Q: A phenylalanine sits in the strand this binder meets on its target, a DUF4279 domain-containing protein from Bacillales. What holds the partners together?

Target: MKKTQVMVYFSLFGDDFPIDEVTKSLGITPTLTYKKGDIIPRHNSLNSLQPHYRKETAWDLSSGYQESYDVTEQMDQVFVPLKNQAAVINQLKENYHLQCKFFIVIKMENGHSPGLYLDNEQVDFASKVKAGFDIDLYANPYNDSFDD

Starting minibinder: SNEIELLRASESVVNGVRIYRRWFVIISDGETVLIPVILRIKPSGRARLTISLYPPFLTEAEFLALRDGGDLDRYLEELAPPDDEDFLNEEDDN

The predicted pose of the binder on its target:
């Protein structure tokens, strides 16, 4: 039986910038990087006659997908390494004309929604680095297996 | 003053997927936060809800000037997130 999964990631992104300098400045190994113009991997080739390309270069720090009923668990994996780095992030943003954003991705199963709460420290950090939030929730039709 | 307002609502269908779009704004302390909300529902009942919290791009005065000047719809269209082609084009398992 599938269970609800949650992933949180923070992205620094822009046009073209030296990804290795971001890693060096932050002292954090990213979980995913890609460059503008890279081909986006796809699993279903029948749905596309043309490949899709990354529109931006990105440096991402991600929790990966985990079974979870509380987004805080995944948010902490991303936020704790970054929480004291706002000044470095802002210097990188100025030097390389970057933007940054938190992404929260929720794959709901069996109607089980996770808790979603952002505390003051996280909100203050996002404000300092001018990060937006994107919250993406995928839901399947409810499976009434509990009637058994 | 703090308030939330619905600025724009639309519905459409793309590849059988029903798409509901809403733009909200929160005006607080002279600043605005724009909140697009997009709900996509496949005929199978699979759904994707996207909520975005944009950092303040506009002061309250700038927002009111766009709204009063009749430019708000164009501004929101230029700001709108792109469609998610993966969700729109994925086949459902039956």
């Amino acid at each position: 039986m599938k269970k609800t999964q949650v992933m949180v990631y923070f992205s620094l992104f822009g046009d073209d910038f030296p990804i290795d300098e971001v890693t060096k400045s932050l002292g954090i190994t990213p979980t995913l990087t890609y460059k503008k113009g890279d081909i986006i991997p796809r699993h279903n080739s029948l749905n596309s006659l043309q490949p899709h390309y990354r529109k931006e270069t990105a440096w991402d720090l991600s929790s990966g997908y985990q079974e979870s009923y509380d987004v805080t668990e995944q948010m902490d994996q991303v936020f704790v390494p970054l929480k004291n780095q706002a000044a470095v992030i802002n210097q990188l943003k100025e030097n390389y004309h970057l933007q940054c954003k938190f992404f929260i991705v929720i794959k709901m199963e069996n109607g089980h929604s996770p808790g979603l709460y952002l505390d003051n420290e996280q909100v203050d950090f996002a404000s300092k680095v001018k990060a937006g939030f994107d919250i993406d929730l995928y839901a399947n039709p409810y499976n009434d297996s509990f009637d058994d | 003053s703090n308030e939330i307002e619905l600025l724009r609502a639309s519905e459409s269908v793309v590849n059988g997927v029903r798409i509901y779009r809403r733009w909200f704004v929160i005006i607080s302390d002279g600043e605005t936060v724009l909140i697009p909300v997009i709900l996509r529902i496949k005929p199978s009942g699979r759904a994707r809800l996207t909520i975005s919290l944009y950092p303040p791009f506009l002061t309250e005065a700038e927002f009111l000037a766009l709204r009063d000047g009749g430019d708000l719809d164009r501004y929101l269209e230029e700001l709108a997130p792109p469609d998610d082609e993966d969700f729109l084009n994925e086949e459902d398992d039956n």

A: The binder's fourth strand pairs backbone to backbone with the target's strand from Phe133 to Ala139, and binder Leu53 rests against that phenylalanine. Every structure here, and every gain, loss or tie, is a computational estimate rather than a measurement.

Q: Is leucine in place of the binder's Ile51 a help, a hindrance or neither?

A: A predicted hindrance. The backbone bond to target Ile135 survives, but the binder shifts, losing its packing on target Phe133 and Asp136. Isoleucine's branching near the backbone may suit this strand better.

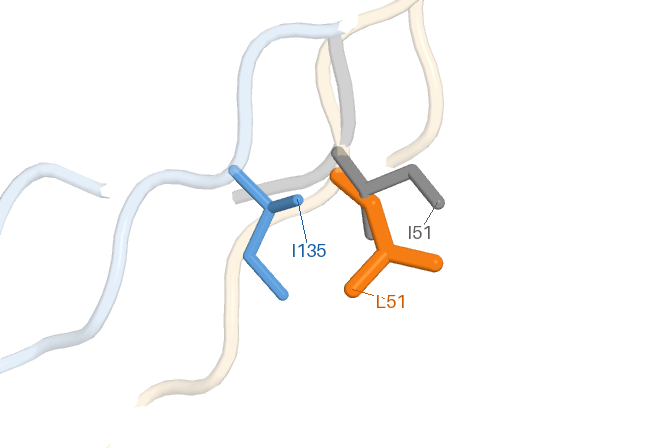
Leucine in place of Ile51 by target Ile135, with the old side chain gray, the new orange and target residues blue. Dashes in these pictures mark polar contacts in a single prediction; some don't hold up in repeat predictions, and the text doesn't count them.

Q: Is the mutant with asparagine in place of Ser1 and glutamate in place of Ser52 a stronger binder?

A: No, it is predicted to be far weaker, with no reliable pose. Ser1 has no steady contact, whereas Ser52 hydrogen-bonds to target Asp134. Glutamate could repel that aspartate, though the substitutions are not separated.

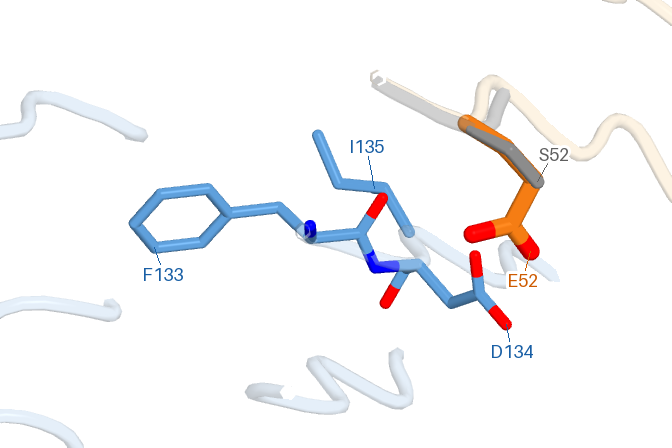
Glutamate in place of Ser52, overlaid on the earlier pose, near target Phe133, Asp134 and Ile135.

Q: Should isoleucine in place of Leu49 go into affinity maturation?

A: No; it seems to undermine modelled binding. This strand residue keeps its backbone bond to target Leu137 and adds packing there. However, binder Thr50 stops packing on target Asp136 and binder Asp86 loses its salt bridge to target Arg42, perhaps outweighing the gain.

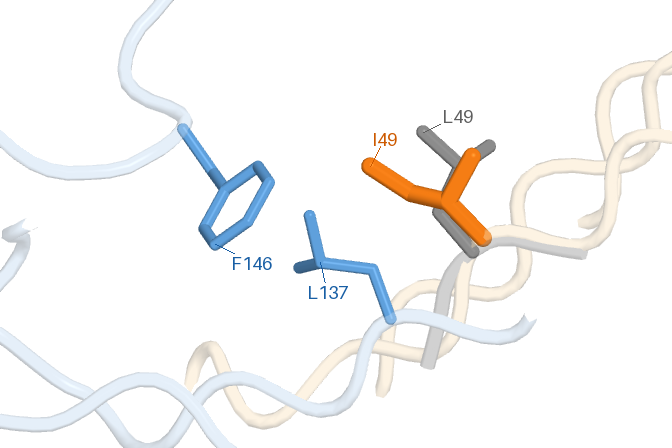
Isoleucine in place of Leu49, with target Leu137 and Phe146.

Q: How would you classify binding with tryptophan in place of Pro55?

A: Essentially unchanged, by prediction. Proline, at the strand's end, grazes target Lys130 and Gly132. Tryptophan lies against the target's helical Ala126 and Ser127, without evident benefit. The starting design remains the current lead.

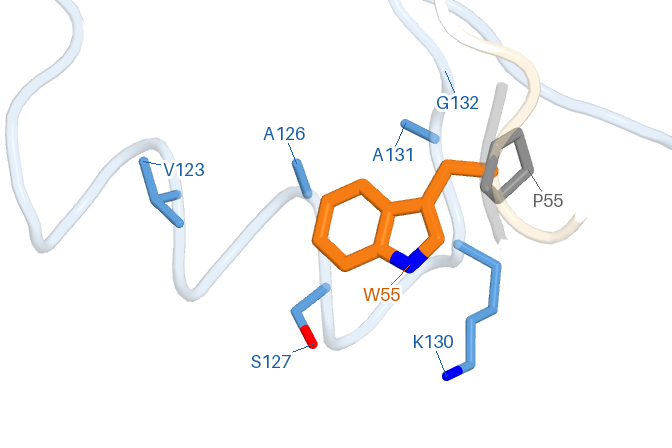
Tryptophan in place of Pro55, near target Val123, Ala126, Ser127 and Lys130.

Q: Does glycine in place of Pro56 reduce affinity?

A: No, it raises predicted affinity, and this mutant becomes the current lead. The loop proline has no steady contact, and glycine only brushes target Ser127 and Lys130. Its flexibility probably lets the neighbours settle: the pose shifts, binder Tyr54 hydrogen-bonds to target Lys101 and meets Gly132, and binder Pro55 reaches target Val123.

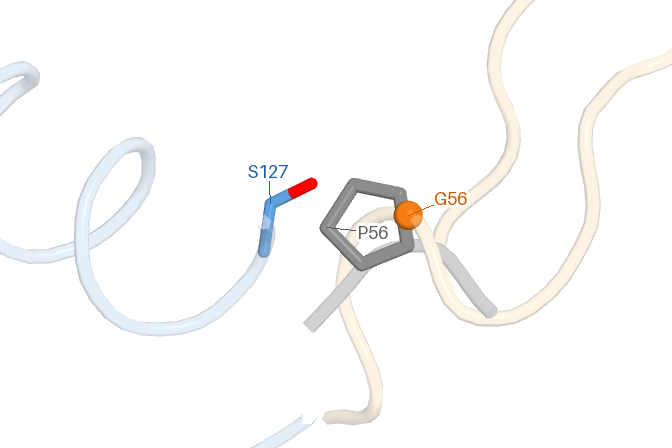
Glycine in place of Pro56 near target Ser127, with the old binder overlaid on the new pose.

Q: What is your verdict on glutamate in place of both Tyr54 and Pro55?

A: A large predicted hindrance. The originals cover target Lys101, Gly132, Val123 and Phe133, while neither glutamate holds a contact. Binder Leu53 and Phe57 lose packing too. Charged groups probably suit this largely nonpolar patch poorly.

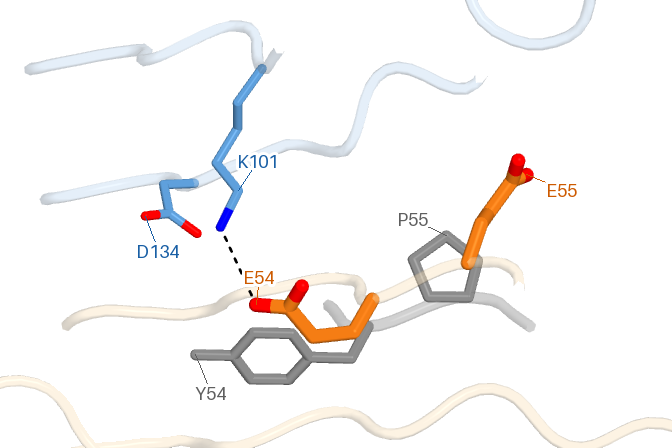
Glutamate in place of Tyr54 and Pro55 near target Lys101 and Asp134, with the old binder overlaid on the new pose.

Q: Does proline in place of Leu53, with isoleucine in place of Phe57, make a stronger binder?

A: No, a far weaker one computationally, with no dependable placement. Leu53 packs and pairs with target Phe133, and proline lacks the amide hydrogen that strand pairing uses. Phe57's ring, which covers target Lys130, Ala131 and Gly132, also goes, so either substitution could be responsible.

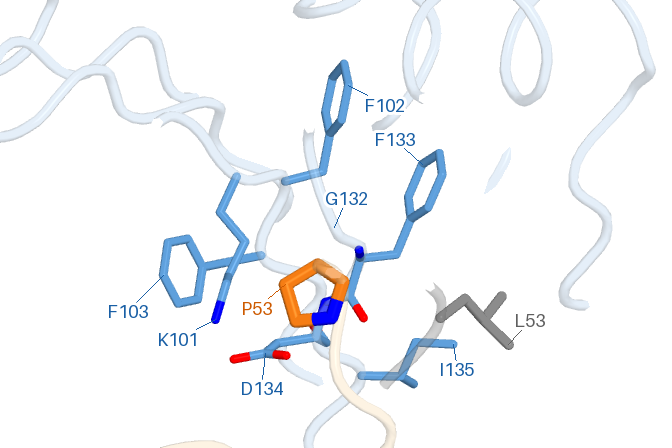
Proline in place of Leu53, overlaid on the earlier pose, near target Lys101, Phe103 and Phe133.

Q: Should arginine in place of Pro36 and tyrosine in place of Ala47 go forward?

A: Yes; they seem to boost modelled binding, giving a new current lead. Neither residue at 36, in the third strand, holds a target contact. Tyrosine keeps alanine's backbone bond to target Ala139 and adds packing on Leu137 and Ala139. As the pose shifts, binder Ile51 packs on target Ile135 and binder Tyr54 loses its hydrogen bond. The added ring is a plausible but unisolated cause.

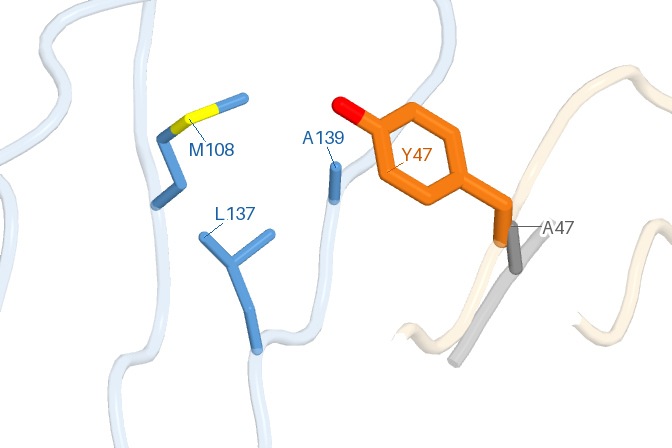
Tyrosine in place of Ala47, with target Met108, Leu137 and Ala139.

Q: How would you classify binding with alanine in place of Tyr47 and methionine in place of Phe57?

A: Greatly decreased, by prediction. Alanine keeps only the backbone bond, and methionine reaches target Lys130 and Ala131 but misses Gly132. Both ends of the paired strand lose a ring, and their shares are unknown.

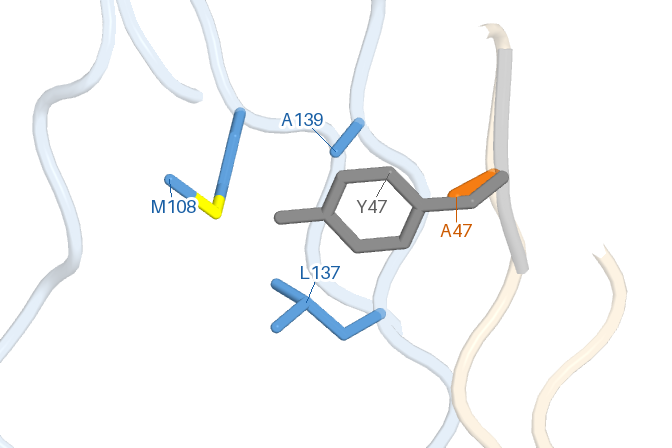
Alanine in place of Tyr47, with target Met108, Leu137 and Ala139.

Q: Do serine in place of Ile51 and isoleucine in place of Phe57 reduce affinity?

A: Yes, predicted affinity falls sharply. Serine still pairs with target Ile135 but no longer packs against it, and isoleucine scarcely reaches target Lys130. Binder Tyr54 regains its bond to target Lys101, which apparently cannot offset the lost nonpolar contact.

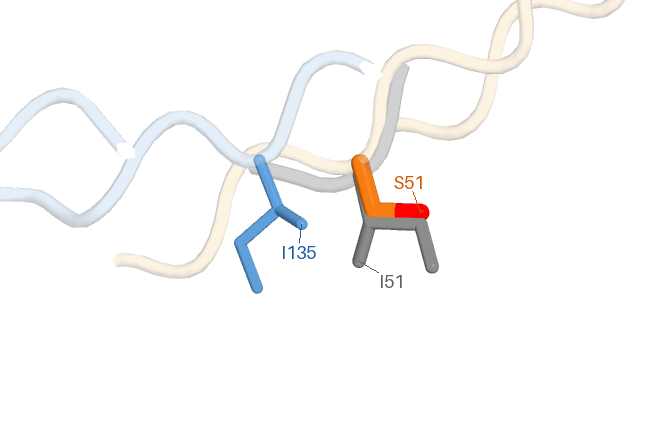
Serine in place of Ile51, beside target Ile135.

Q: Your verdict on tryptophan in place of Tyr47 and arginine in place of Phe57?

A: A large predicted hindrance. Tryptophan preserves tyrosine's contacts. Arginine packs on target Lys130 and hydrogen-bonds to its backbone, but leaves Ala131 and Gly132, and binder Gly56 loses its own bond to Lys130. That points toward position 57 without isolating it.

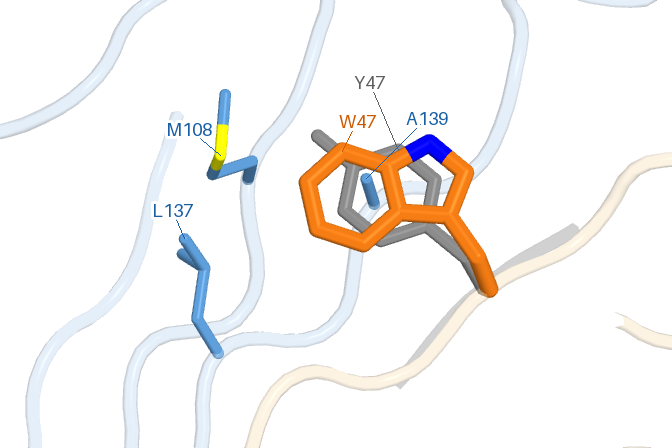
Tryptophan in place of Tyr47, with target Met108, Leu137 and Ala139.

Q: Is the mutant with glutamine in place of Arg46 and methionine in place of Glu90 stronger?

A: No, it is expected to bind about as well. Glutamine keeps the hydrogen bond to target Asn140 and packs there instead of on Pro141, suggesting the charge is dispensable. Position 90, in a loop, loses only a glancing contact with target Tyr138.

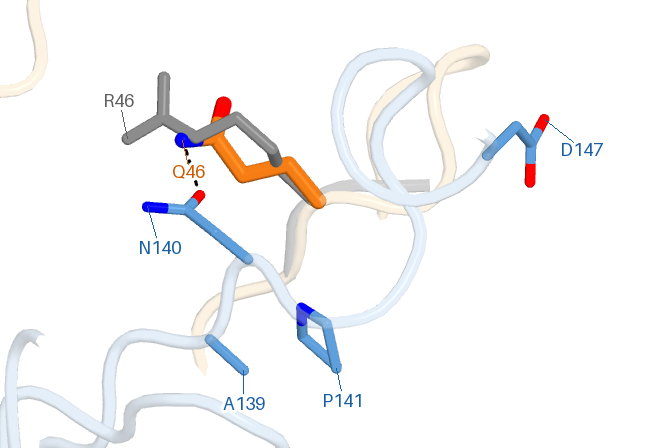
Glutamine in place of Arg46, with target Ala139, Asn140, Pro141 and Asp147.

Q: Should leucine in place of Phe87 and glutamine in place of Glu90 go forward?

A: Optional; modelled binding seems unaffected, so the current lead stays. Helical Phe87 and nearby Glu90 only skim target Tyr138, and their replacements make no steady contact.

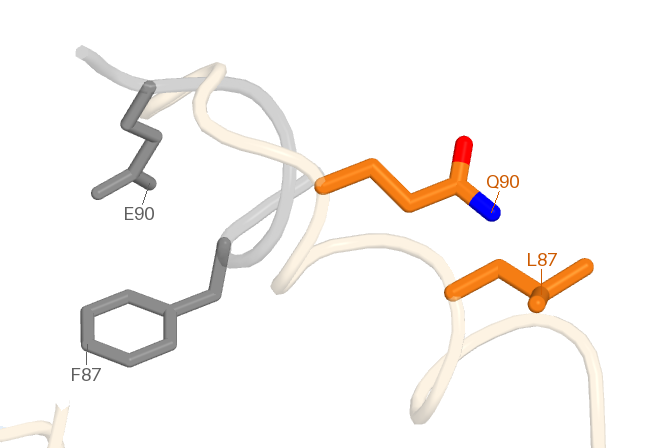
Leucine in place of Phe87 and glutamine in place of Glu90, with the old binder overlaid on the new pose and no target residue close enough to draw.

Q: How would you classify binding with serine in place of Gly69?

A: Unchanged, by prediction. This position in the binder's first helix has no steady target contact either way.

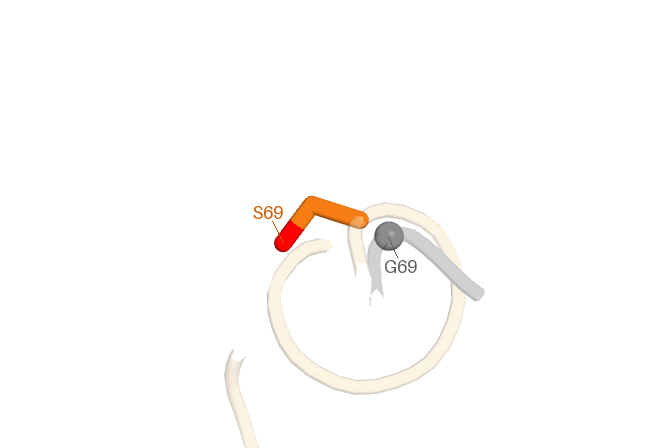
Serine in place of Gly69, with no target residue close enough to draw.

Q: Do phenylalanine in place of Pro55 and proline in place of Ala80 reduce affinity?

A: No, they raise predicted affinity, and the mutant becomes the current lead. Phenylalanine retains target Val123 and Phe133 and adds Leu118, although binder Ile51 and Leu53 lose packing. Loop position 80 goes from no contact to grazing target Lys101. The ring may fit this nonpolar pocket, whereas tryptophan, in an earlier background, lay against Ala126 and Ser127. Still, Pro80 could contribute.

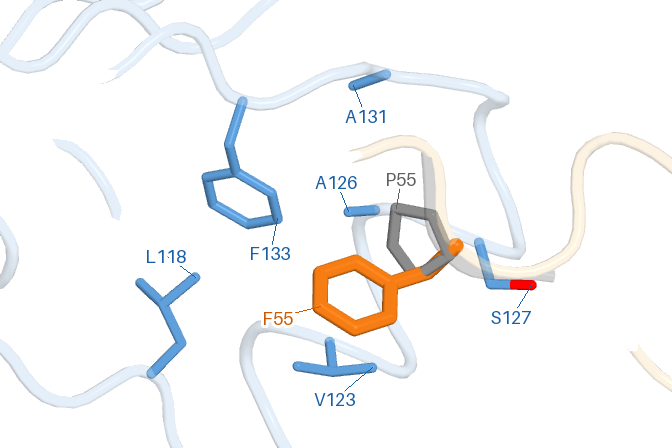
Phenylalanine in place of Pro55, with target Leu118, Val123 and Phe133.

Q: Are tryptophan in place of Arg48 and asparagine in place of Asp93 a help or a hindrance?

A: Neither, really, in the predictions, so they are not kept. Arginine forms a salt bridge with target Asp136 and hydrogen-bonds to Tyr138. Tryptophan hydrogen-bonds to Asp136 and packs on both, apparently an even trade. Position 93, in the tail, stays free of steady contact.

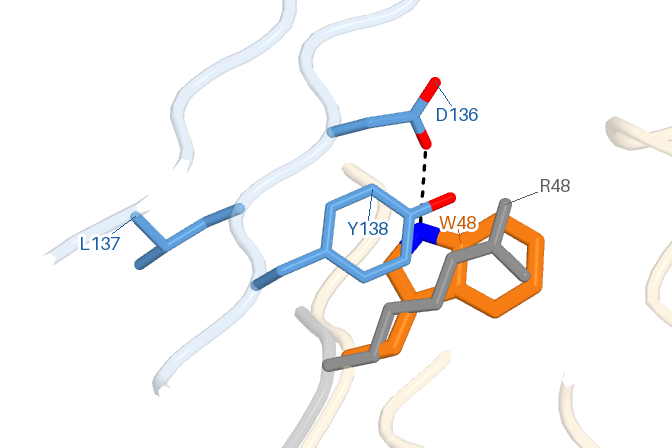
Tryptophan in place of Arg48, with target Asp136, Leu137 and Tyr138.

Q: Which design is best overall?

A: The one carrying Arg36, Tyr47, Phe55, Gly56 and Pro80, predicted to bind far better than the start, with a confidently modelled interface.

Its sequence: SNEIELLRASESVVNGVRIYRRWFVIISDGETVLIRVILRIKPSGRYRLTISLYFGFLTEAEFLALRDGGDLDRYLEELPPPDDEDFLNEEDDN

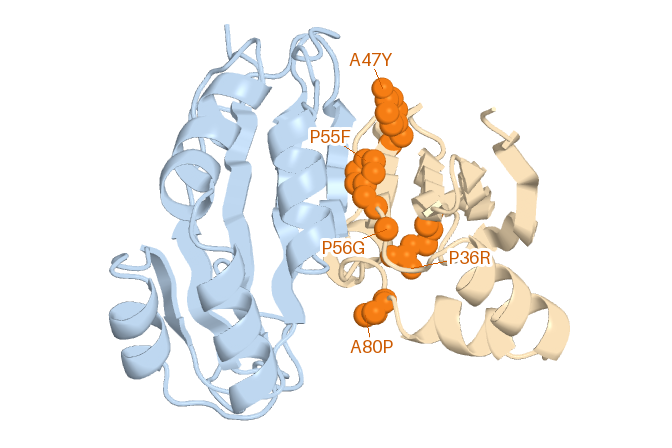
The final complex, with the target pale blue, the binder pale orange and side chains that differ from the start as orange spheres.

Q: What does this target want from a binder?

A: The predictions favor an unbroken strand pairing through binder positions 47, 49, 51 and 53, with leucine at 49, isoleucine at 51, and hydroxyls at 50 and 52 facing target Asp136 and Asp134. They favor rings at both ends: Tyr47 on target Leu137 and Ala139, Phe55 among target Leu118, Val123 and Phe133, and Phe57 over target Lys130 to Gly132, with flexible glycine at 56. Binder positions 46 and 48 tolerate other hydrogen-bonding side chains.

Though the evidence comes from paired substitutions, the predictions argue against serine at 51, proline at 53, glutamate at 52, 54 or 55, and giving up Phe57.